The target is an archaeal dinitrogenase iron-molybdenum cofactor protein.

Target sequence: MKLCFPTEGNAGFVELIGEHFGRTPTYTIYDLESHDVKVIDNSSEHMGGIGYPPELMKKEGVDILICRGLGRRALNMFIEYGIEVYIGATGSVEDAISDYKNMKLKKATFSDSCSEHKFGDHSKGSCHH

Starting antibody Fv, numbered sequentially along each chain: VH: QVQLVQSGAEVKKPGSSVKVSCKASGGTFNLYTIHWVRQAPGQGLEWMGGISTIVPYRDYNQRFKGRVTITADESTSTAYMELSSLRSEDTAVYYCARDSDDRGLRHALVYWGQGTLVTVSS VL: DIVMTQTPLSLSVTPGQPASISCRSSQSLLRSDGNSYLHWYLQKPGQSPQLLIYFASNRFSGVPDRFSGSGSGTDFTLKISRVEAEDVGVYYCMQSTQYPLTFGQGTKLEIK

A model of the two together, with the target as the first chain:
């Protein structure tokens, strides 16, 4: 099982989680079984659209994206690629791994009572975050 | 509240190995990182490596690659540093240190052990 | 590896006078959270190092207010507004943006 983190650089476990999953310069990939860490460049940061990051992650064998947050369109695309998403990650990669293992992160799903298009989008009425 | 207590001083011959222990007490064993830092007589501080108990990840200063092994036993709240193929230049005080549970102090080496003098002499 | 360079390496100060220690890193220690990952330690004679300043400018709990840190990115300064006898020891800067963690060479503070 491979976890993926949008990151601000190549410092591995001590690297900071990026604020926007699609705008970070790197992704850090952690294998829960082998404990290997791999840092890849986000070459798609200069492209448009969210569809490239899910495809890049799928090619790397990513099962789970762990990030600060994302919009409903992005969530749908990750789910269609078979990638689960957890939100609320802060601090470093190792902080996020700790929070994931201790069940402190929220799994993003469409089964929530709110069907907002993204977190903070209120065009269909306010769904609180 | 966190205390790090290290094993006692050791005298070793060149070519042998030493294993220094670092027991955390006065709190919960930190699931983040225990670091090892050494100081040769009259010299500065040198980071040797660290170990995370949440991620079984070890990182070593390349100056010691192949000679340093860092381990931890969560059940006893104890970290270990073993240095092999000892030379006279390895005579130093060896410290363990860890960061705080507070993320605002992450990787600021807040808690330090008392140090362990390892003397390497023929 | 990030190289940390301290100046001066030795400092002799009359009690009550100010002291200033510089630390320079070979690359920026400023991260996207707005913090510079630079910390200052004092090692008093015969003791373990103790944390003085974290993230360039924050005094650790129990550290007297005559100690202050400043700087960002690559250039940092530790100041002691009025040196006291208990301030004798060796001062180190350390970066924690990446492994290996690296220290400056140390600055020995003595009372003259």
């Amino acid at each position: 099982m491979k976890l993926c983190f949008p990151t601000e650089g190549n410092a591995g476990f001590v690297e900071l989680i990026g604020e926007h999953f699609g705008r970070t310069p790197t992704y850090t990939i952690y294998d829960l079984e082998s404990h290997d860490v791999k840092v890849i460049d986000n070459s798609s940061e200069h492209m448009g659209g969210i569809g490239y990051p899910p495809e890049l992650m799928k090619k790397e064998g990513v099962d789970i994206l762990i990030c600060r947050g994302l919009g409903r369109r992005a969530l749908n695309m990750f789910i269609e690629y078979g990638i689960e998403v957890y939100i609320g990650a802060t601090g470093s990669v190792e902080d996020a791994i700790s929070d994931y293992k201790n069940m402190k992160l929220k799994k993003a799903t469409f089964s929530d009572s709110c069907s907002e298009h993204k977190f903070g989008d209120h065009s269909k009425g306010s769904c609180h975050h | 509240q966190v205390q790090l207590v290290q094993s006692g001083a050791e005298v070793k011959k060149p070519g042998s190995s030493v294993k220094v222990s670092c027991k955390a007490s006065g709190g919960t064993f930190n699931l983040y990182t225990i670091h090892w830092v050494r100081q040769a007589p009259g010299q500065g501080l040198e980071w040797m490596g660290g170990i995370s108990t949440i991620v079984p990840y070890r990182d070593y200063n390349q100056r010691f690659k192949g000679r340093v092994t860092i381990t931890a036993d969560e059940s006893t709240s104890t970290a270990y540093m073993e240095l092999s193929s000892l030379r006279s230049e390895d005579t130093a005080v060896y410290y363990c240190a860890r960061d705080s549970d507070d993320r605002g102090l992450r990787h600021a080496l807040v808690y330090w052990g008392q140090g362990t003098l390892v003397t390497v002499s023929s | 590896d990030i190289v940390m360079t301290q100046t001066p390496l030795s400092l002799s100060v009359t009690p009550g006078q100010p002291a200033s220690i510089s630390c320079r890193s070979s690359q920026s220690l400023l991260r996207s959270d707005g913090n510079s990952y630079l910390h200052w330690y004092l090692q008093k004679p015969g003791q373990s190092p103790q944390l003085l300043i974290y993230f360039a400018s924050n005094r650790f709990s129990g550290v007297p207010d005559r100690f202050s840190g400043s700087g960002s990115g690559t250039d940092f300064t530790l100041k002691i507004s009025r040196v006291e006898a208990e301030d004798v020891g060796v001062y180190y800067c350390m970066q924690s943006t990446q492994y290996p963690l690296t220290f400056g060479q140390g600055t020995k503070l003595e009372i003259k």

All structures and shifts in binding described here come from computation, not from measurement.

## Round 1: VL Ser32Leu

VL Ser32, in CDR-L1, rests against target Glu8 and is changed to leucine. Predicted binding is reduced, so the starting design stays. The model cannot place this variant with confidence, but a larger, greasy side chain may be a poor neighbor for a carboxylate.

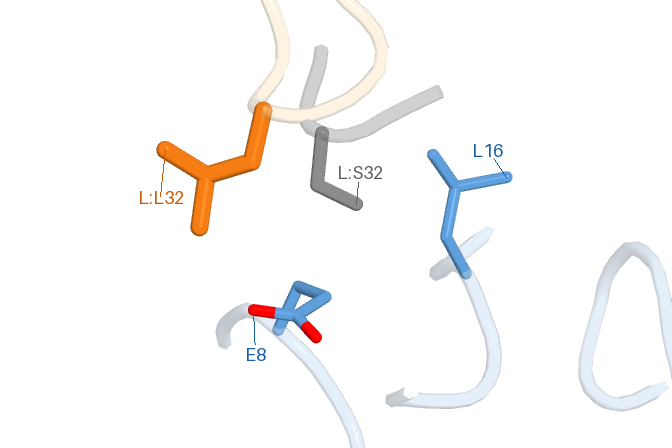
VL Ser32Leu beside target Glu8 and Leu16, with the old side chain gray, the new one orange and target residues blue. Each close-up shows one of several predicted models, with close polar atoms joined by dashes; a bond that most other predictions lack is treated as absent in the text.

## Round 2: VH Tyr32Arg and His107Tyr

VH Tyr32Arg alters a CDR-H1 residue with no lasting target contact. VH His107Tyr replaces a CDR-H3 histidine that lies against target Val14 and hydrogen-bonds to Glu94. The pair is favored by the calculation, and both changes are carried forward.

VH Tyr107 keeps those contacts and adds a hydrogen bond to target Ser92, while VH Arg32 finds no regular partner. The longer reach of the tyrosine is a plausible explanation, though this round cannot separate the two changes.

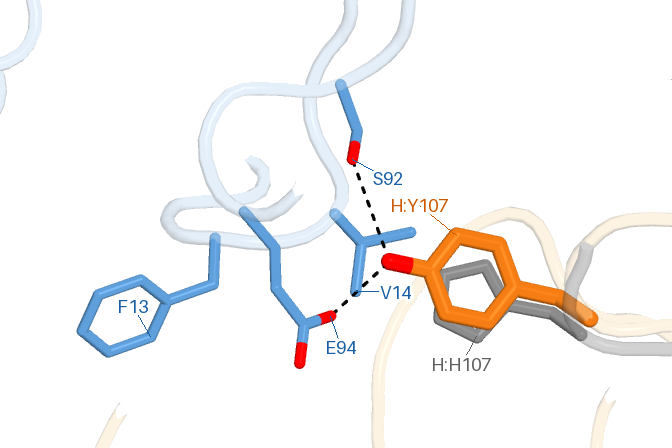
VH His107Tyr with target Phe13, Val14, Ser92 and Glu94.

## Round 3: VL Ser96Asn

VL Ser96, in CDR-L3, makes no consistent contact with the target. Changing it to asparagine is predicted to be damaging, and serine stays. The asparagine does not engage the target either, so the contacts leave this result unexplained.

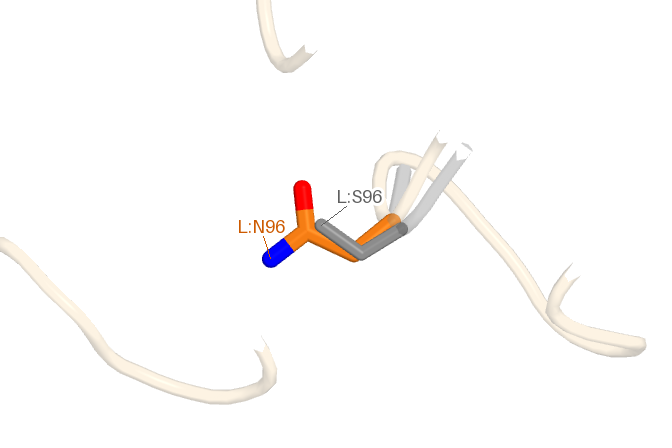
VL Ser96Asn, with no target residue near enough to draw.

## Round 4: VH Ser52Ile

In CDR-H2, VH Ser52 only grazes target Glu94. Isoleucine here is predicted to strengthen binding and joins the best design so far.

The new side chain sits against target Phe13 and Glu94. Nearby, VH Ile54 now leans on target Lys101, and the backbone of VH Val55 gains hydrogen bonds to target Tyr30 and Lys101. Isoleucine probably fills space beside the phenyl ring that serine leaves open, helping the whole loop settle.

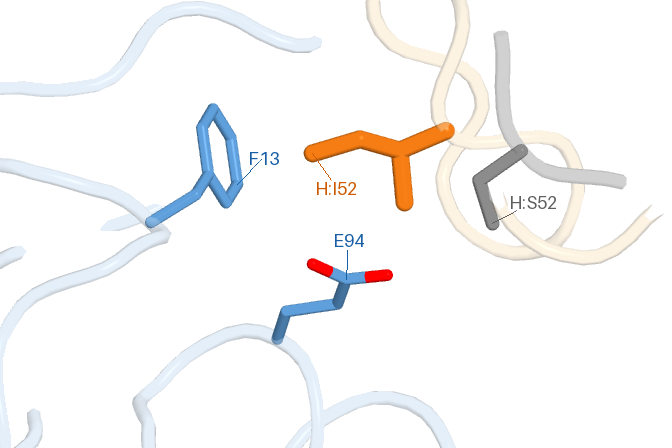
VH Ser52Ile with target Phe13 and Glu94.

## Round 5: VH Tyr57Asn

VH Tyr57Asn removes a CDR-H2 ring that lies against target Phe13. The variant is much less likely to bind, by the model, and is set aside.

The asparagine holds no steady contact. VH Ile52 also loses target Phe13, VH Ile54 loses target Ser98, and VH Thr33 gives up a hydrogen bond to target Glu94. New hydrogen bonds, from VH Arg103 to target Thr90 and VL Tyr99 to target Glu94, do not compensate. The ring seems to both cover a hydrophobic patch and support its neighbors.

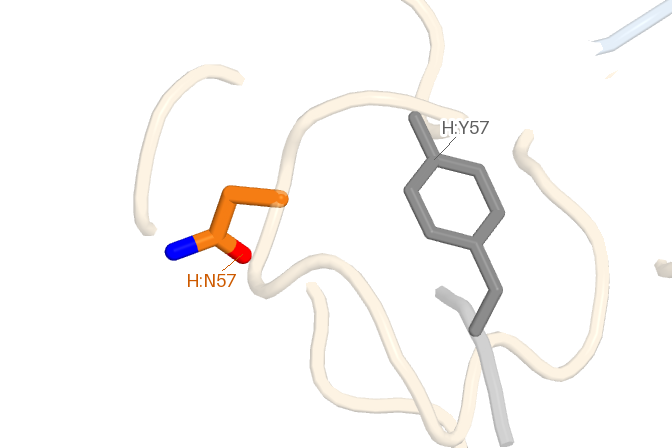
VH Tyr57Asn, with the old binder laid onto the new pose and no target residue close enough to show.

## Round 6: VH Ile52Ser and Tyr107His

Two positions return to their starting residues. VH Ile52 touches target Phe13 and Glu94, while VH Tyr107 lies against target Val14, Ser92 and Glu94, hydrogen-bonding to the last two. With serine and histidine restored, predicted binding is sharply reduced, and neither change is kept.

The serine has no stable contact, and the histidine holds only target Val14 and Glu94. The backbone hydrogen bonds of VH Val55 disappear, as does the salt bridge from VH Arg103 to target Asp95. Both loops appear to loosen, though the cost cannot be divided between them.

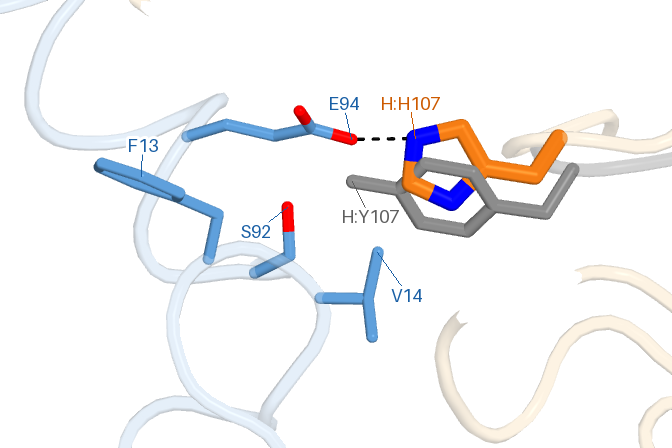
VH Tyr107His with target Phe13, Val14, Ser92 and Glu94.

## Round 7: VL Arg31Gly and Tyr37Phe

Both changes fall in CDR-L1. VL Arg31 forms a salt bridge with target Glu15, hydrogen-bonds to the backbone of Val14 and rests on Leu16, a target residue that VL Tyr37 just brushes. The glycine and phenylalanine pair is strongly disfavored by the calculation and is dropped.

No reliable pose emerges. Glycine cannot supply the charge or reach of arginine, which is a likely cause, but the lost tyrosine hydroxyl may also matter.

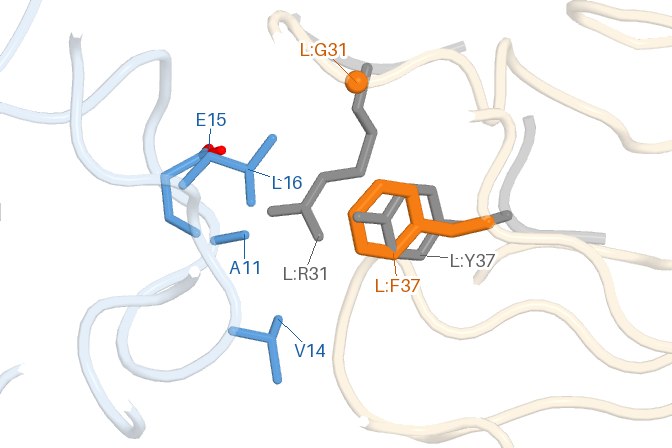
VL Arg31Gly and Tyr37Phe with target Ala11, Val14, Glu15 and Leu16.

## Round 8: VH Ile52His and Arg103Tyr

VH Ile52His puts a polar ring where isoleucine meets target Phe13 and Glu94. VH Arg103Tyr replaces a CDR-H3 arginine that lies along target Asp95 and forms salt bridges with it and Asp99. Together they are predicted to weaken binding greatly, so the best design so far stands.

The modelled complex is too uncertain to read. Neutral tyrosine cannot form those salt bridges, and histidine may fit less well than isoleucine; either could be responsible.

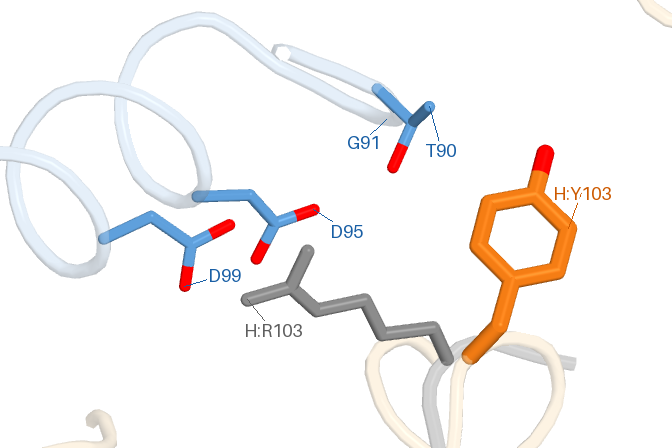
VH Arg103Tyr with target Thr90, Gly91, Asp95 and Asp99.

## Round 9: VH Ile52Val and VL Arg31Asn

VH Ile52Val trims the side chain touching target Phe13 and Glu94, and VL Arg31Asn shortens the one spanning target Val14, Glu15 and Leu16. The combination is predicted to be very damaging and is not retained.

There is no trustworthy pose to inspect. Losing the arginine is the more drastic step chemically, but the smaller valine could contribute.

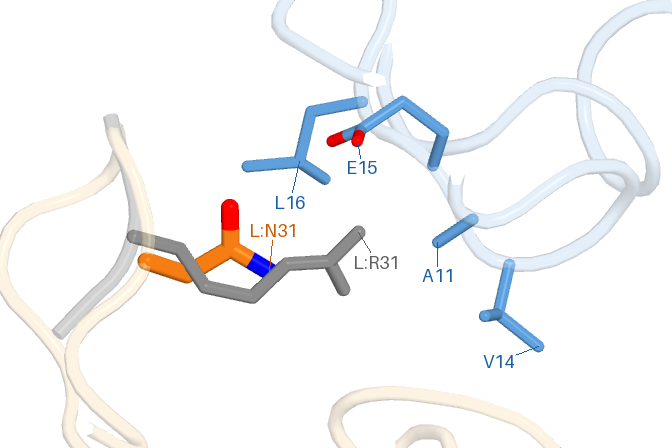
VL Arg31Asn with target Ala11, Val14, Glu15 and Leu16.

## Round 10: VH Tyr107Gln

Glutamine replaces VH Tyr107, which covers target Val14 and hydrogen-bonds to Ser92 and Glu94. The calculation disfavors this change, and tyrosine remains.

Glutamine still touches target Val14 but makes neither hydrogen bond, and VH Asp99 now sits near the like charge of target Glu94. Polarity alone seems insufficient: the rigid ring probably holds its hydroxyl where both partners can reach it.

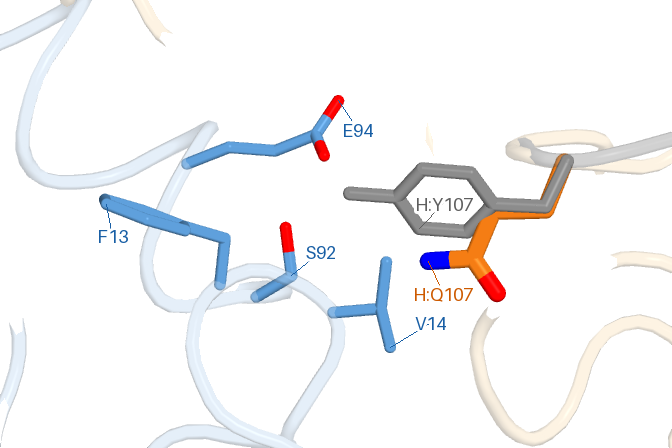
VH Tyr107Gln with target Phe13, Val14, Ser92 and Glu94.

## Round 11: VH Arg103Phe and VL Arg31Pro

VH Arg103, paired with target Asp95 and Asp99, becomes phenylalanine, while VL Arg31, paired with target Glu15, becomes proline. By the model, this variant is far less likely to bind, so both arginines stay.

Its placement on the target is uncertain. Removing positive charge opposite two acidic sites is a reasonable explanation, and proline might also distort CDR-L1.

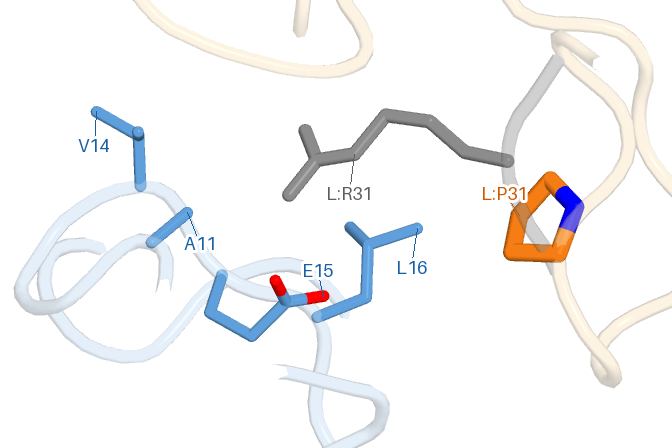
VL Arg31Pro with target Ala11, Val14, Glu15 and Leu16.

## Round 12: VH Val55Ala

VH Val55, in CDR-H2, nestles against target Phe13, Tyr30 and Ile97, with backbone hydrogen bonds to Tyr30 and Lys101. Changing it to alanine is predicted to be advantageous, giving a new best design so far.

Alanine gives up target Ile97 but keeps the rest. The backbone of VH Pro56 gains a hydrogen bond to target Tyr30, and VH Tyr57 reaches target Val37. The smaller side chain may let the loop seat more closely.

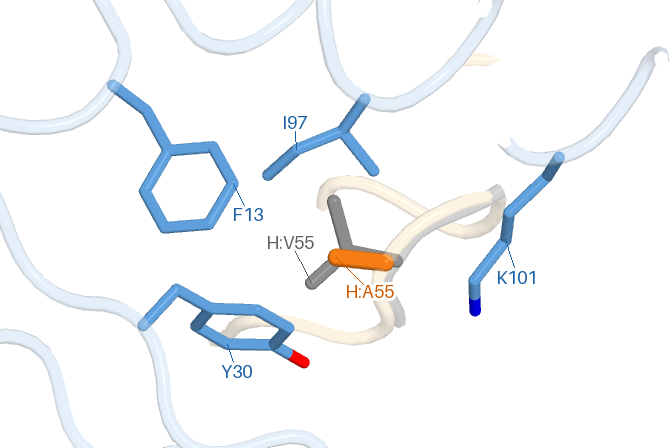
VH Val55Ala with target Phe13, Tyr30, Ile97 and Lys101.

## Round 13: VH Ala55Ser and VL Arg31Asn

VH Ala55Ser adds a hydroxyl to the methyl facing target Phe13 and Tyr30. VL Arg31Asn replaces the partner of target Val14, Glu15 and Leu16. Predicted binding is greatly reduced, and both changes are discarded.

The model offers no dependable pose. The asparagine is shared with round 9, which casts suspicion on it, but it is not tested alone, and a hydroxyl among aromatic rings could carry its own cost.

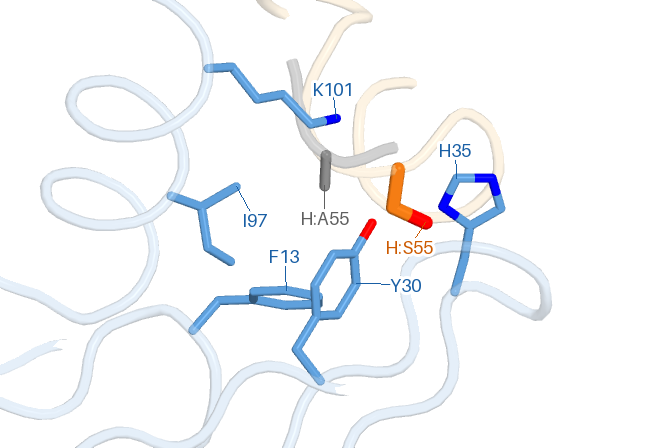
VH Ala55Ser with target Phe13, Tyr30, His35, Ile97 and Lys101.

## Round 14: VH Ala55Gln

VH Ala55, tucked against target Phe13 and Tyr30, now becomes glutamine. This is predicted to weaken binding severely, so alanine stays.

The pose shifts and glutamine only skims the two rings. VH Ile52 loses target Phe13, and VH Tyr57 loses target Val37. A long polar side chain probably cannot fit this tight spot and displaces the loop.

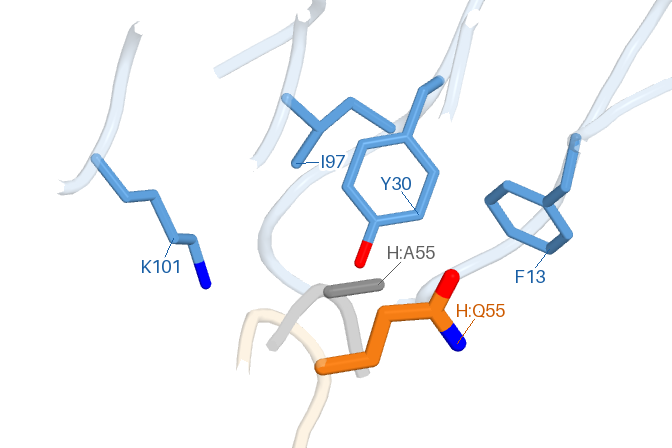
VH Ala55Gln with target Phe13, Tyr30, Ile97 and Lys101.

## Round 15: VH Ile52Trp

Tryptophan takes the place of VH Ile52, against target Phe13 and Glu94. The change is heavily disfavored by the calculation and is not kept.

Tryptophan retains both contacts and even hydrogen-bonds to target Glu94, so its own contacts do not explain the result. VH Asp99 again comes close to that glutamate, suggesting repulsion, and the bulky indole may strain the fit.

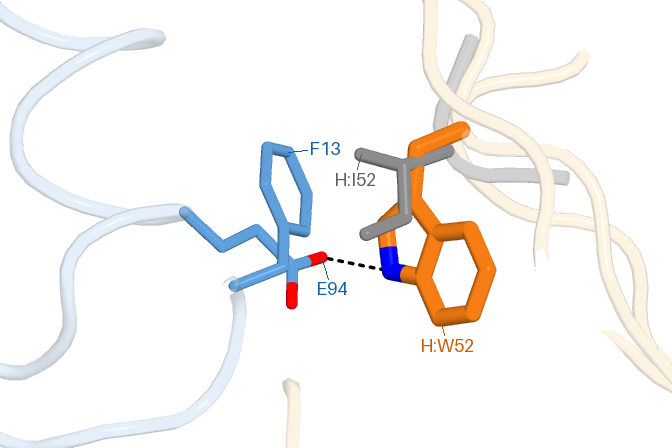
VH Ile52Trp with target Phe13 and Glu94.

## The resulting design and what the target wants

The best design overall comes from round 12 and carries VH Tyr32Arg, Ser52Ile, Val55Ala and His107Tyr. Its predicted binding is greatly improved over the start, and its interface is modelled with confidence.

Final sequence: VH: QVQLVQSGAEVKKPGSSVKVSCKASGGTFNLRTIHWVRQAPGQGLEWMGGIITIAPYRDYNQRFKGRVTITADESTSTAYMELSSLRSEDTAVYYCARDSDDRGLRYALVYWGQGTLVTVSS VL: DIVMTQTPLSLSVTPGQPASISCRSSQSLLRSDGNSYLHWYLQKPGQSPQLLIYFASNRFSGVPDRFSGSGSGTDFTLKISRVEAEDVGVYYCMQSTQYPLTFGQGTKLEIK

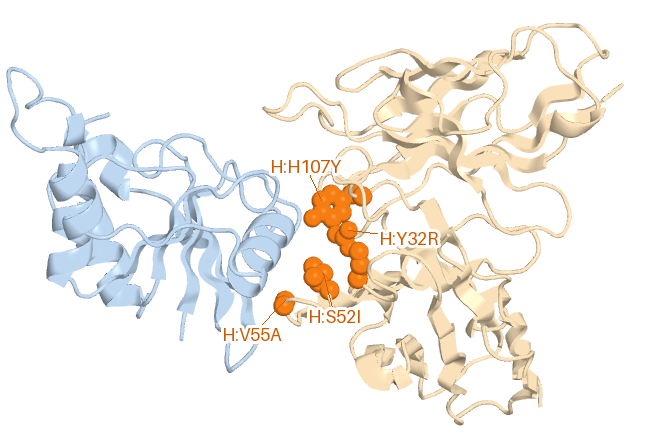
The whole final complex, with the target pale blue, the binder pale orange and side chains that differ from the start as orange spheres.

Around target Phe13 and Tyr30, the predictions favor a closely fitted, hydrophobic CDR-H2: a medium aliphatic side chain at VH Ile52, a small one at VH Ala55 and an aromatic ring at VH Tyr57. The loop's backbone adds hydrogen bonds to target Tyr30 and Lys101. In CDR-H3 they favor VH Tyr107, which covers target Val14 while hydrogen-bonding to Ser92 and Glu94.

The target's acidic residues appear to want arginine. VH Arg103 pairs with target Asp95 and Asp99, VH Arg106 with target Glu94 and Asp95, and VL Arg31 with target Glu15. This evidence is less direct, since VH Arg106 is never varied and the other two are replaced only alongside another change.

The predictions argue against leucine at VL 32, asparagine at VL 96 or VH 57, glutamine at VH 55 or 107, and tryptophan at VH 52. They favor designs that keep the arginines, hold binder carboxylates away from target Glu94 and fill the space around target Phe13 without crowding it.